Minibinder design against a roundworm guanylate cyclase

The target is a guanylate cyclase from Ascaridoidea, a group of roundworms, and the sequence used may be a single domain of it.

Target sequence: MNEKNIGQMRTLEHGNVNRFVGLVLDAPMYLVVWKFCSRGSLQDVIQAGKIQIDGFFAYCLMRDIVDGLNALHSSAVGYHGMLTSANCLIDERWQLKISNFGLHFLRRLKKPTDDDLLWTAPELLRDSTLGGSKSGDIYSFAIICSELMCLTPPWNLGERKEQSAGELNSVFS

The site centres on an exposed strand with a largely hydrophobic face, flanked by loops and a short helix. The binder, a 73-residue miniprotein, lays its fifth strand alongside that strand and its helix across the face.

Starting binder: MVRITARGDRVFFEFENGVRLTARKEGNKWIFHASKPGFPLEVQNISDTDDLEAQARYVNSVFMELYEAERRQ

Here is the predicted structure of the unmutated complex.
């Protein structure tokens, strides 16, 4: 089963989806190999604050994310499940590439942080048995768009910060 | 020789072979991210152990195996 997922990830080729190279399973060490994107993540670029992101450049980045998601959603991989600005990587030509998709089985070993849940759709927060969905990816994309329009990470958006996932979980439990 | 620096919750390893490795603490675990300039692959390691330097040396060794294998193709 995991071998079919790995094969599907290897065959996915699109200019806005990062190339998955392979997986090494040597417990207790698990290595995931991707193509290198030299400018780091979109989150790094926004937090660094040293690069001017004007409205046209922000639009180009948003378009790159949409194109990558469309490719991912049309593929056998199906959906990302943990799309964040940290999982949108930037190559040397300033092309955005969606990365870290397709590896839901590793989430037992690498659990999402409370901050990661700020990109997670409410229906997925309420039902942890759902691994993700295409509509959940669209919610995550909207959060990333807010980061680009405000040039801040989601924990700093607006005058009042959203509460942590822990507080949200206690309200829903 | 490896150069080790720490800043906040991150530890940076700079190996003589040009591999740069960042270890980030996430909860009670270290998450590793290794790369090498001019080599187009990036290796991520998810580990269950607390021996940070041993983990970093393991990731460096596996990264170099991948680098050498790609060069031969």
């Amino acid at each position: 089963m995991n071998e079919k997922n790995i094969g599907q990830m290897r065959t996915l080729e699109h200019g806005n989806v990062n190339r998955f190279v392979g997986l090494v399973l040597d417990a207790p060490m698990y290595l995931v190999v991707w193509k290198f994107c030299s400018r780091g993540s979109l989150q790094d670029v926004i937090q660094a604050g040293k690069i001017q992101i004007d409205g046209f450049f922000a639009y180009c980045l948003m378009r790159d994310i949409v194109d990558g998601l469309n490719a991912l959603h049309s593929s056998a991989v199906g959906y990302h499940g943990m799309l964040t600005s940290a999982n949108c990587l930037i190559d040397e030509r300033w092309q955005l590439k969606i990365s870290n998709f397709g590896l839901h089985f590793l989430r037992r070993l690498k659990k999402p942080t409370d901050d990661d849940l700020l990109w997670t759709a409410p229906e997925l927060l309420r039902d942890s048995t759902l691994g993700g969905s295409k509509s959940g990816d669209i919610y995550s994309f909207a959060i990333i768009c807010s980061e680009l329009m405000c040039l801040t990470p989601p924990w700093n958006l607006g005058e009042r910060k959203e509460q942590s996932a822990g507080e949200l979980n206690s309200v829903f439990s | 020789m490896v150069r080790i620096t720490a800043r906040g919750d991150r530890v940076f390893f700079e190996f003589e072979n040009g591999v740069r490795l960042t270890a980030r603490k996430e909860g009670n675990k270290w998450i590793f991210h290794a790369s090498k300039p001019g080599f187009p692959l990036e290796v991520q390691n998810i580990s269950d152990t607390d021996d940070l330097e041993a983990q970093a040396r393991y990731v460096n060794s596996v990264f170099m195996e991948l680098y050498e294998a790609e060069r031969r193709q």

All structures and effects on binding described here are computed rather than measured. Each candidate is made from, and compared with, the best design so far, called the baseline.

1. What does E42Y do in the binder's pairing strand? Predicted binding stays about the same, so the baseline stands. Glu42 makes a backbone hydrogen bond with the target's Trp34 and rests against Phe36. Tyrosine keeps both and adds packing on Trp34, without evident benefit.

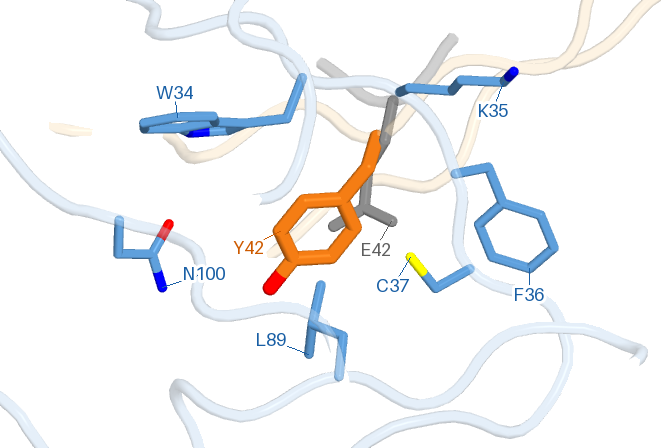
E42Y beside the target's Trp34, Phe36 and Leu89, with the old side chain gray, the new one orange and target residues blue. The close-ups each come from a single predicted structure, whose polar contacts are dashed; the description keeps to bonds found in a majority of the models.

2. How does L41W fare, one position earlier in that strand? The modelled interaction gets stronger, and this candidate becomes the baseline. Leu41 touches only the target's Val33, whereas tryptophan also reaches Val21 and Lys35. The broad ring probably covers more nonpolar surface in this version of the complex.

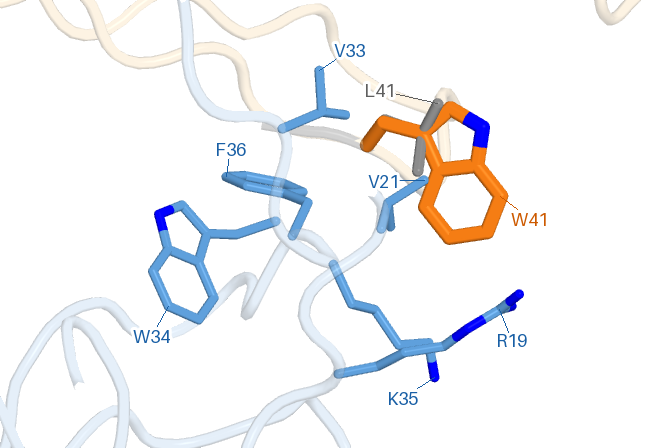
L41W with the target's Val21, Val33 and Lys35.

3. What happens with P40W + V59F? The pair is predicted to destabilize the complex greatly and is dropped. Pro40 in the pairing strand makes a backbone hydrogen bond with the target's Phe36, and Val59 in the helix sits against Leu31. After the change, the binder has no reliable placement. Either large ring might crowd the interface, but their effects cannot be separated.

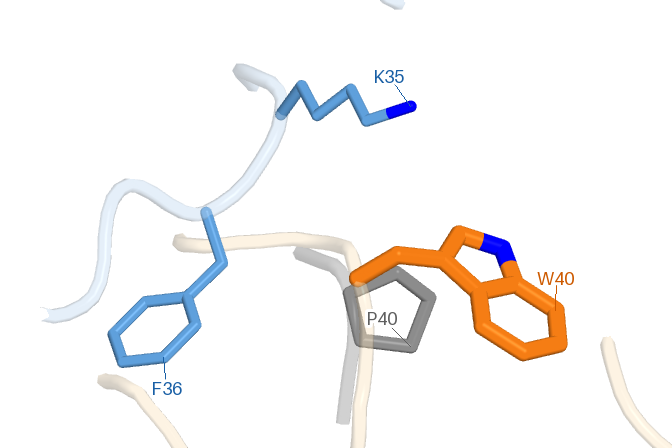
P40W near the target's Lys35 and Phe36.

4. What about I46W, in the loop after the pairing strand? It is predicted to strengthen binding and is carried forward. Ile46 has no consistent target contact in the current baseline, while tryptophan lies against the target's Leu103, Leu109 and Lys110. The binder's Gln44 also gains packing on Trp34. The ring likely fills a space lined by leucines and the nonpolar stem of the lysine.

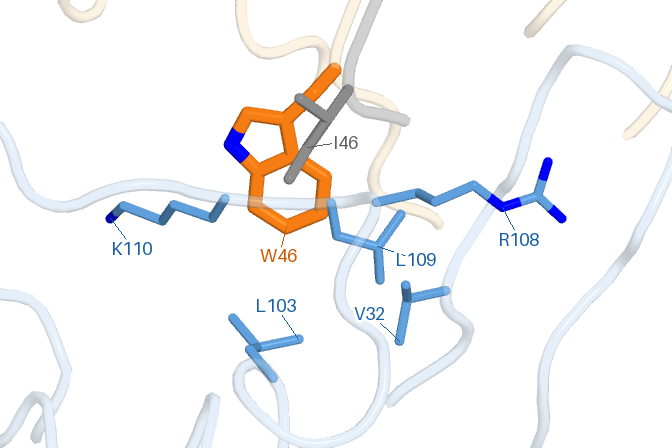
I46W among the target's Leu103, Leu109 and Lys110.

5. How does the helix respond to L66N? The modelled interaction gets much weaker, so leucine stays. Leu66 packs against the target's Val24, and with asparagine the complex has no dependable pose. A polar amide is probably a poor partner for a valine surface, which offers its side chain no hydrogen bonds.

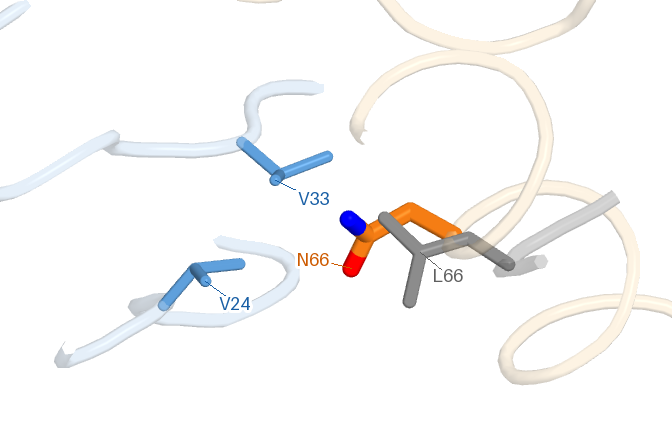
L66N near the target's Val24 and Val33.

6. What is the effect of R57Y, also in the helix? This replacement is predicted to weaken binding and is set aside. Neither arginine nor tyrosine makes lasting contact with the target, so the contacts do not explain the loss.

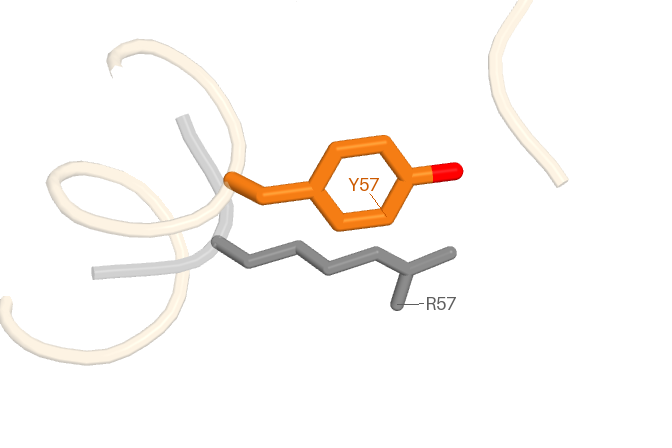
R57Y, with no target residue close enough to be drawn.

7. And L66Y? Predicted binding weakens sharply, and the baseline is unchanged. Leucine's contact with the target's Val24 gives way to tyrosine packing on Val21 and Val33, while the binder's Trp46 picks up Val32. Contact alone is evidently not enough. The ring may be too bulky here, or its hydroxyl poorly accommodated among the valines.

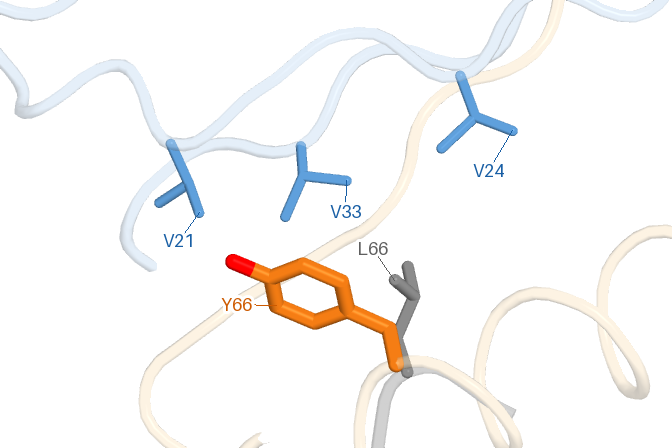
L66Y with the target's Val21, Val24 and Val33.

8. What comes of Y58R + E70H, both in the helix? Together they are predicted to stabilize the complex, giving a new baseline. Tyr58 hydrogen-bonds to the target's Asp26 and packs on Met29 and Leu31, while arginine keeps only Met29. Position 70 has no regular target contact before or after. Elsewhere, the binder's Asn45 gains contact with Met29, Trp46 with Val32, and Val62 with Asp26. A positive charge near Asp26 may help, but neither replacement can be credited alone.

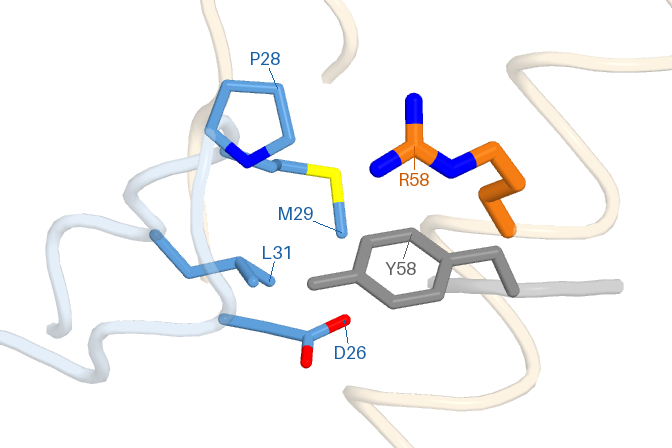
Y58R with the target's Asp26, Met29 and Leu31.

9. Where does N45Q + R58F lead? The modelled interaction becomes far weaker, and both are discarded. Asn45 in the pairing strand hydrogen-bonds to the backbone of the target's Tyr30; glutamine loses that bond, keeps Met29 and adds Leu31. Phenylalanine trades arginine's Met29 contact for Asp26 and Leu31. The binder's Val43, Trp46 and Val62 also lose their respective contacts with Val33, Val32 and Asp26. An uncharged ring against aspartate is a plausible cost, though the pair does not isolate it.

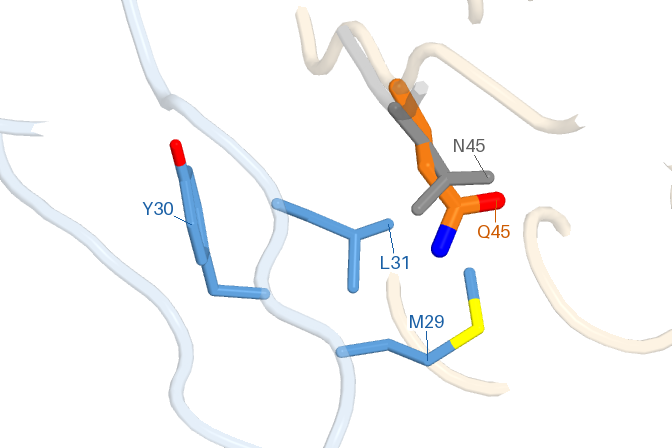
N45Q with the target's Met29, Tyr30 and Leu31.

10. What does E42Y + V62F do? The predicted stability of the complex is essentially unchanged, and neither is kept. Tyr42 retains glutamate's contacts with the target's Trp34 and Phe36 and extends to Lys35 and Leu89. In the helix, Phe62 keeps Leu31 but exchanges Asp26 and Met29 for Val24, and the binder's Asn45 loses Met29. As before, extra packing at position 42 comes with no net gain.

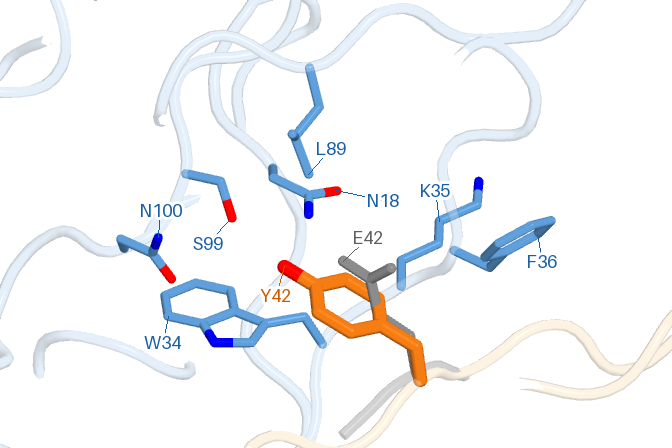
E42Y with the target's Trp34, Lys35, Phe36 and Leu89.

11. How does R24Q + P40E turn out? The modelled interaction gets stronger, and both replacements enter the baseline. Position 24, in the third strand, has no stable target contact either way. Glu40 packs on the target's Phe36, where proline made a backbone hydrogen bond.

The pose also shifts. The binder's Asn28 now packs on the target's Lys110 and makes a backbone hydrogen bond with it, while Ser35 leaves Phe36. The binder's Arg10 loses a salt bridge to the target's Asp44, and its Glu26 loses one to Lys110 and ends up near the like-charged Asp44. With such mixed changes, the gain may belong to the new pose as a whole.

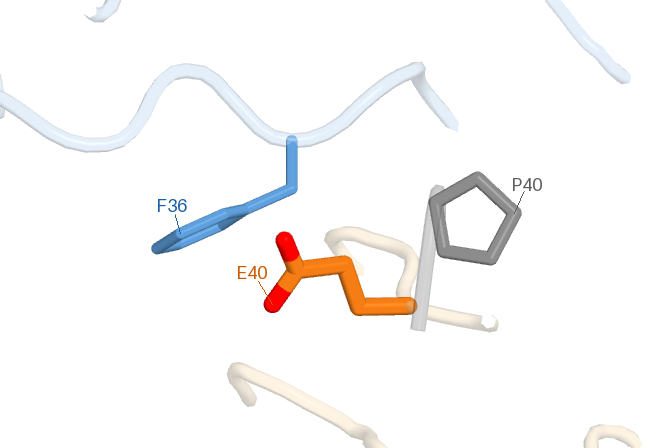
P40E beside the target's Phe36.

12. What follows from S47A, in the loop? Predicted binding holds about level, and serine remains. Ser47 hydrogen-bonds to the backbone of the target's Pro28 and Tyr30, touches Met29 and makes a backbone hydrogen bond with Lys110. Alanine has no hydroxyl and only packs on Tyr30. Other binder residues may compensate: Asn45 bonds to the Tyr30 backbone, Gln55 meets Met29, and Arg58 meets Leu31.

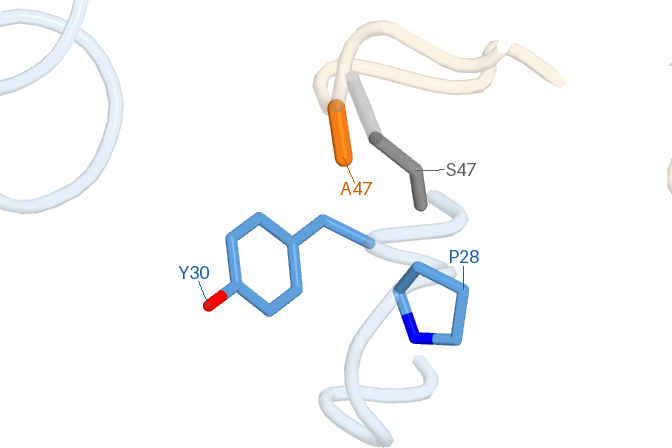
S47A near the target's Pro28 and Tyr30, with the old binder laid onto the new pose.

13. What about N45V? The modelled interaction is about as strong as before, so the baseline stands. Asn45 now rests on the target's Leu31, and valine rests on Met29 instead. The binder's Gln55 gains Met29 and Arg58 gains Asp26 and Leu31, but Trp46 loses Val32 and Leu103, and Ser47 loses its bond to Tyr30. These changes seem to cancel, and an amide at 45 appears dispensable.

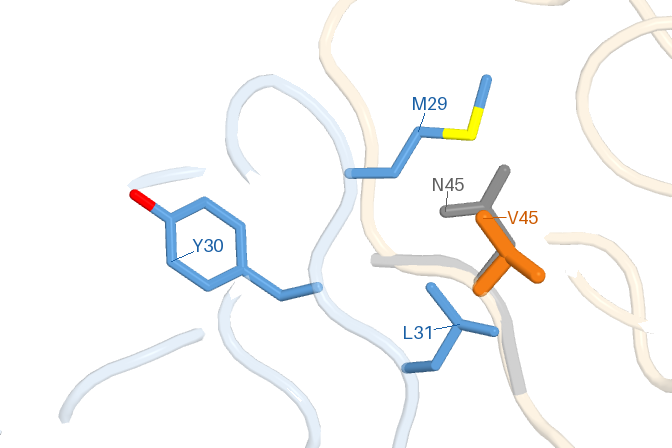
N45V with the target's Met29, Tyr30 and Leu31.

14. What happens with W41L, which restores the starting residue? It is predicted to strengthen binding and becomes the baseline. Leucine keeps the target's Val33 but gives up tryptophan's contacts with Val21 and Lys35, and the binder's Val59 loses Leu31. These losses do not explain the gain. Since tryptophan was favored earlier, the preference may have changed with the neighboring Glu40 and the shifted pose.

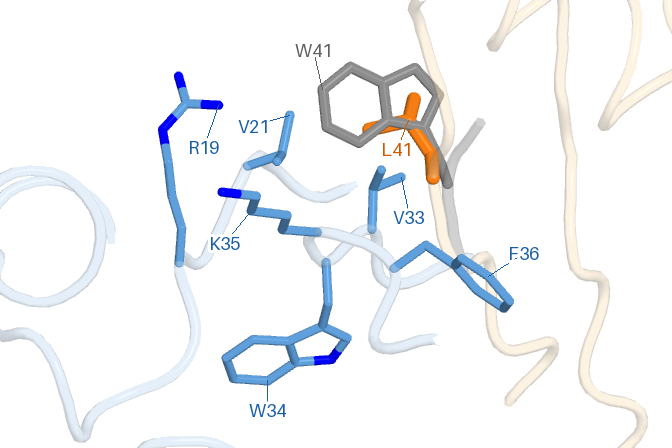
W41L with the target's Val21, Val33 and Lys35.

15. How does H33M fare in the binder's fourth strand? It makes no clear difference to predicted binding and is not adopted. Histidine and methionine both lie against the target's Phe36, suggesting that either can supply this packing. The binder's Gln44 loses its hydrogen bond to Trp34 at no apparent net cost.

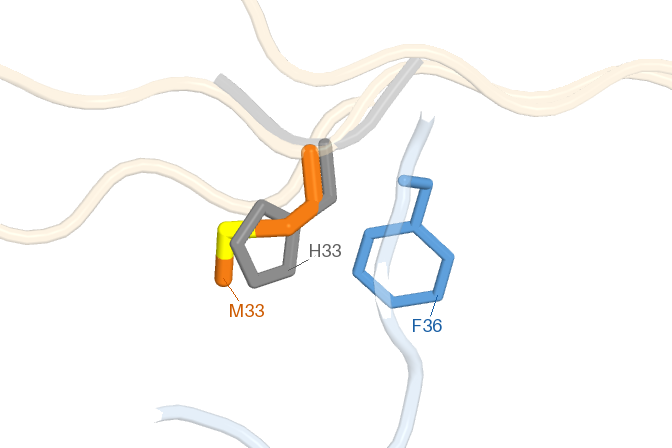
H33M beside the target's Phe36.

16. What is the result of L66I? The modelled complex is about equally stable, and leucine is retained. Both side chains pack on the target's Val21 and Val33, although the binder's Lys29 loses contact with Lys110. Unlike asparagine and tyrosine, tried on an earlier baseline, isoleucine preserves leucine's size and nonpolar character, which probably explains why it is tolerated.

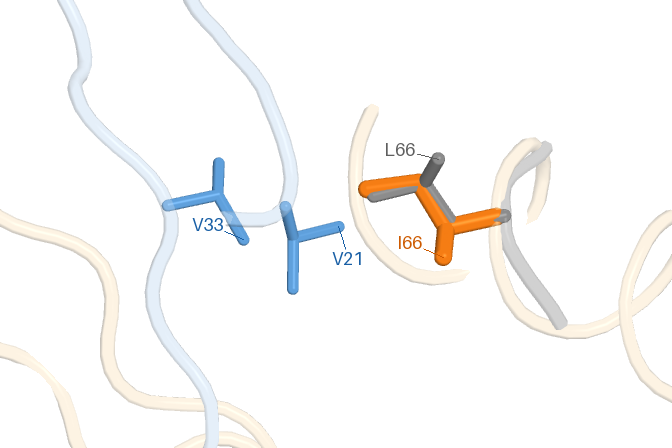
L66I with the target's Val21 and Val33.

The best design overall is candidate 14, which carries R24Q + P40E + I46W + Y58R + E70H relative to the start. Its predicted binding is far stronger than the starting binder's, and its interface is modelled with confidence.

Final binder: MVRITARGDRVFFEFENGVRLTAQKEGNKWIFHASKPGFELEVQNWSDTDDLEAQARRVNSVFMELYEAHRRQ

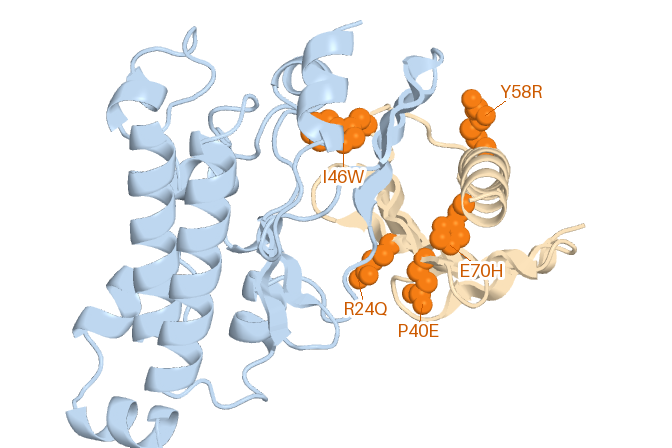
The whole final complex, with the target pale blue, the binder pale orange and the side chains that differ from the start as orange spheres.

The predictions favor a binder that extends the target's sheet. Binder positions 42, 44 and 46 make backbone hydrogen bonds with the target's Trp34, Val32 and Tyr30, while Leu41 and Val43 cover its Val33 and Leu31. The Gln44 side chain adds hydrogen bonds to the target's Trp34 and Asn100.

Position 46 favors a large aromatic side chain, with tryptophan finally lying against the target's Val32, Leu103, Leu106, Arg107 and Lys110. Position 66 favors a medium aliphatic one, leucine or isoleucine, against the target's valines. At 41, leucine is preferred in the final setting, but the choice depends on context.

Polar and charged residues line the rim. The binder's Arg58 forms a salt bridge with the target's Asp26, and its Asp48 forms one with Lys110, which Asn28 and Ser47 also engage. Neither bridge is tested in isolation. The tested replacements at 33, 42 and 47, and valine at 45, change predicted binding little.

The predictions argue against asparagine or tyrosine at 66, tyrosine at 57, and the combinations P40W + V59F and N45Q + R58F. They also caution against adding bulk merely to touch more of the target, since broader contact does not reliably bring stronger modelled binding.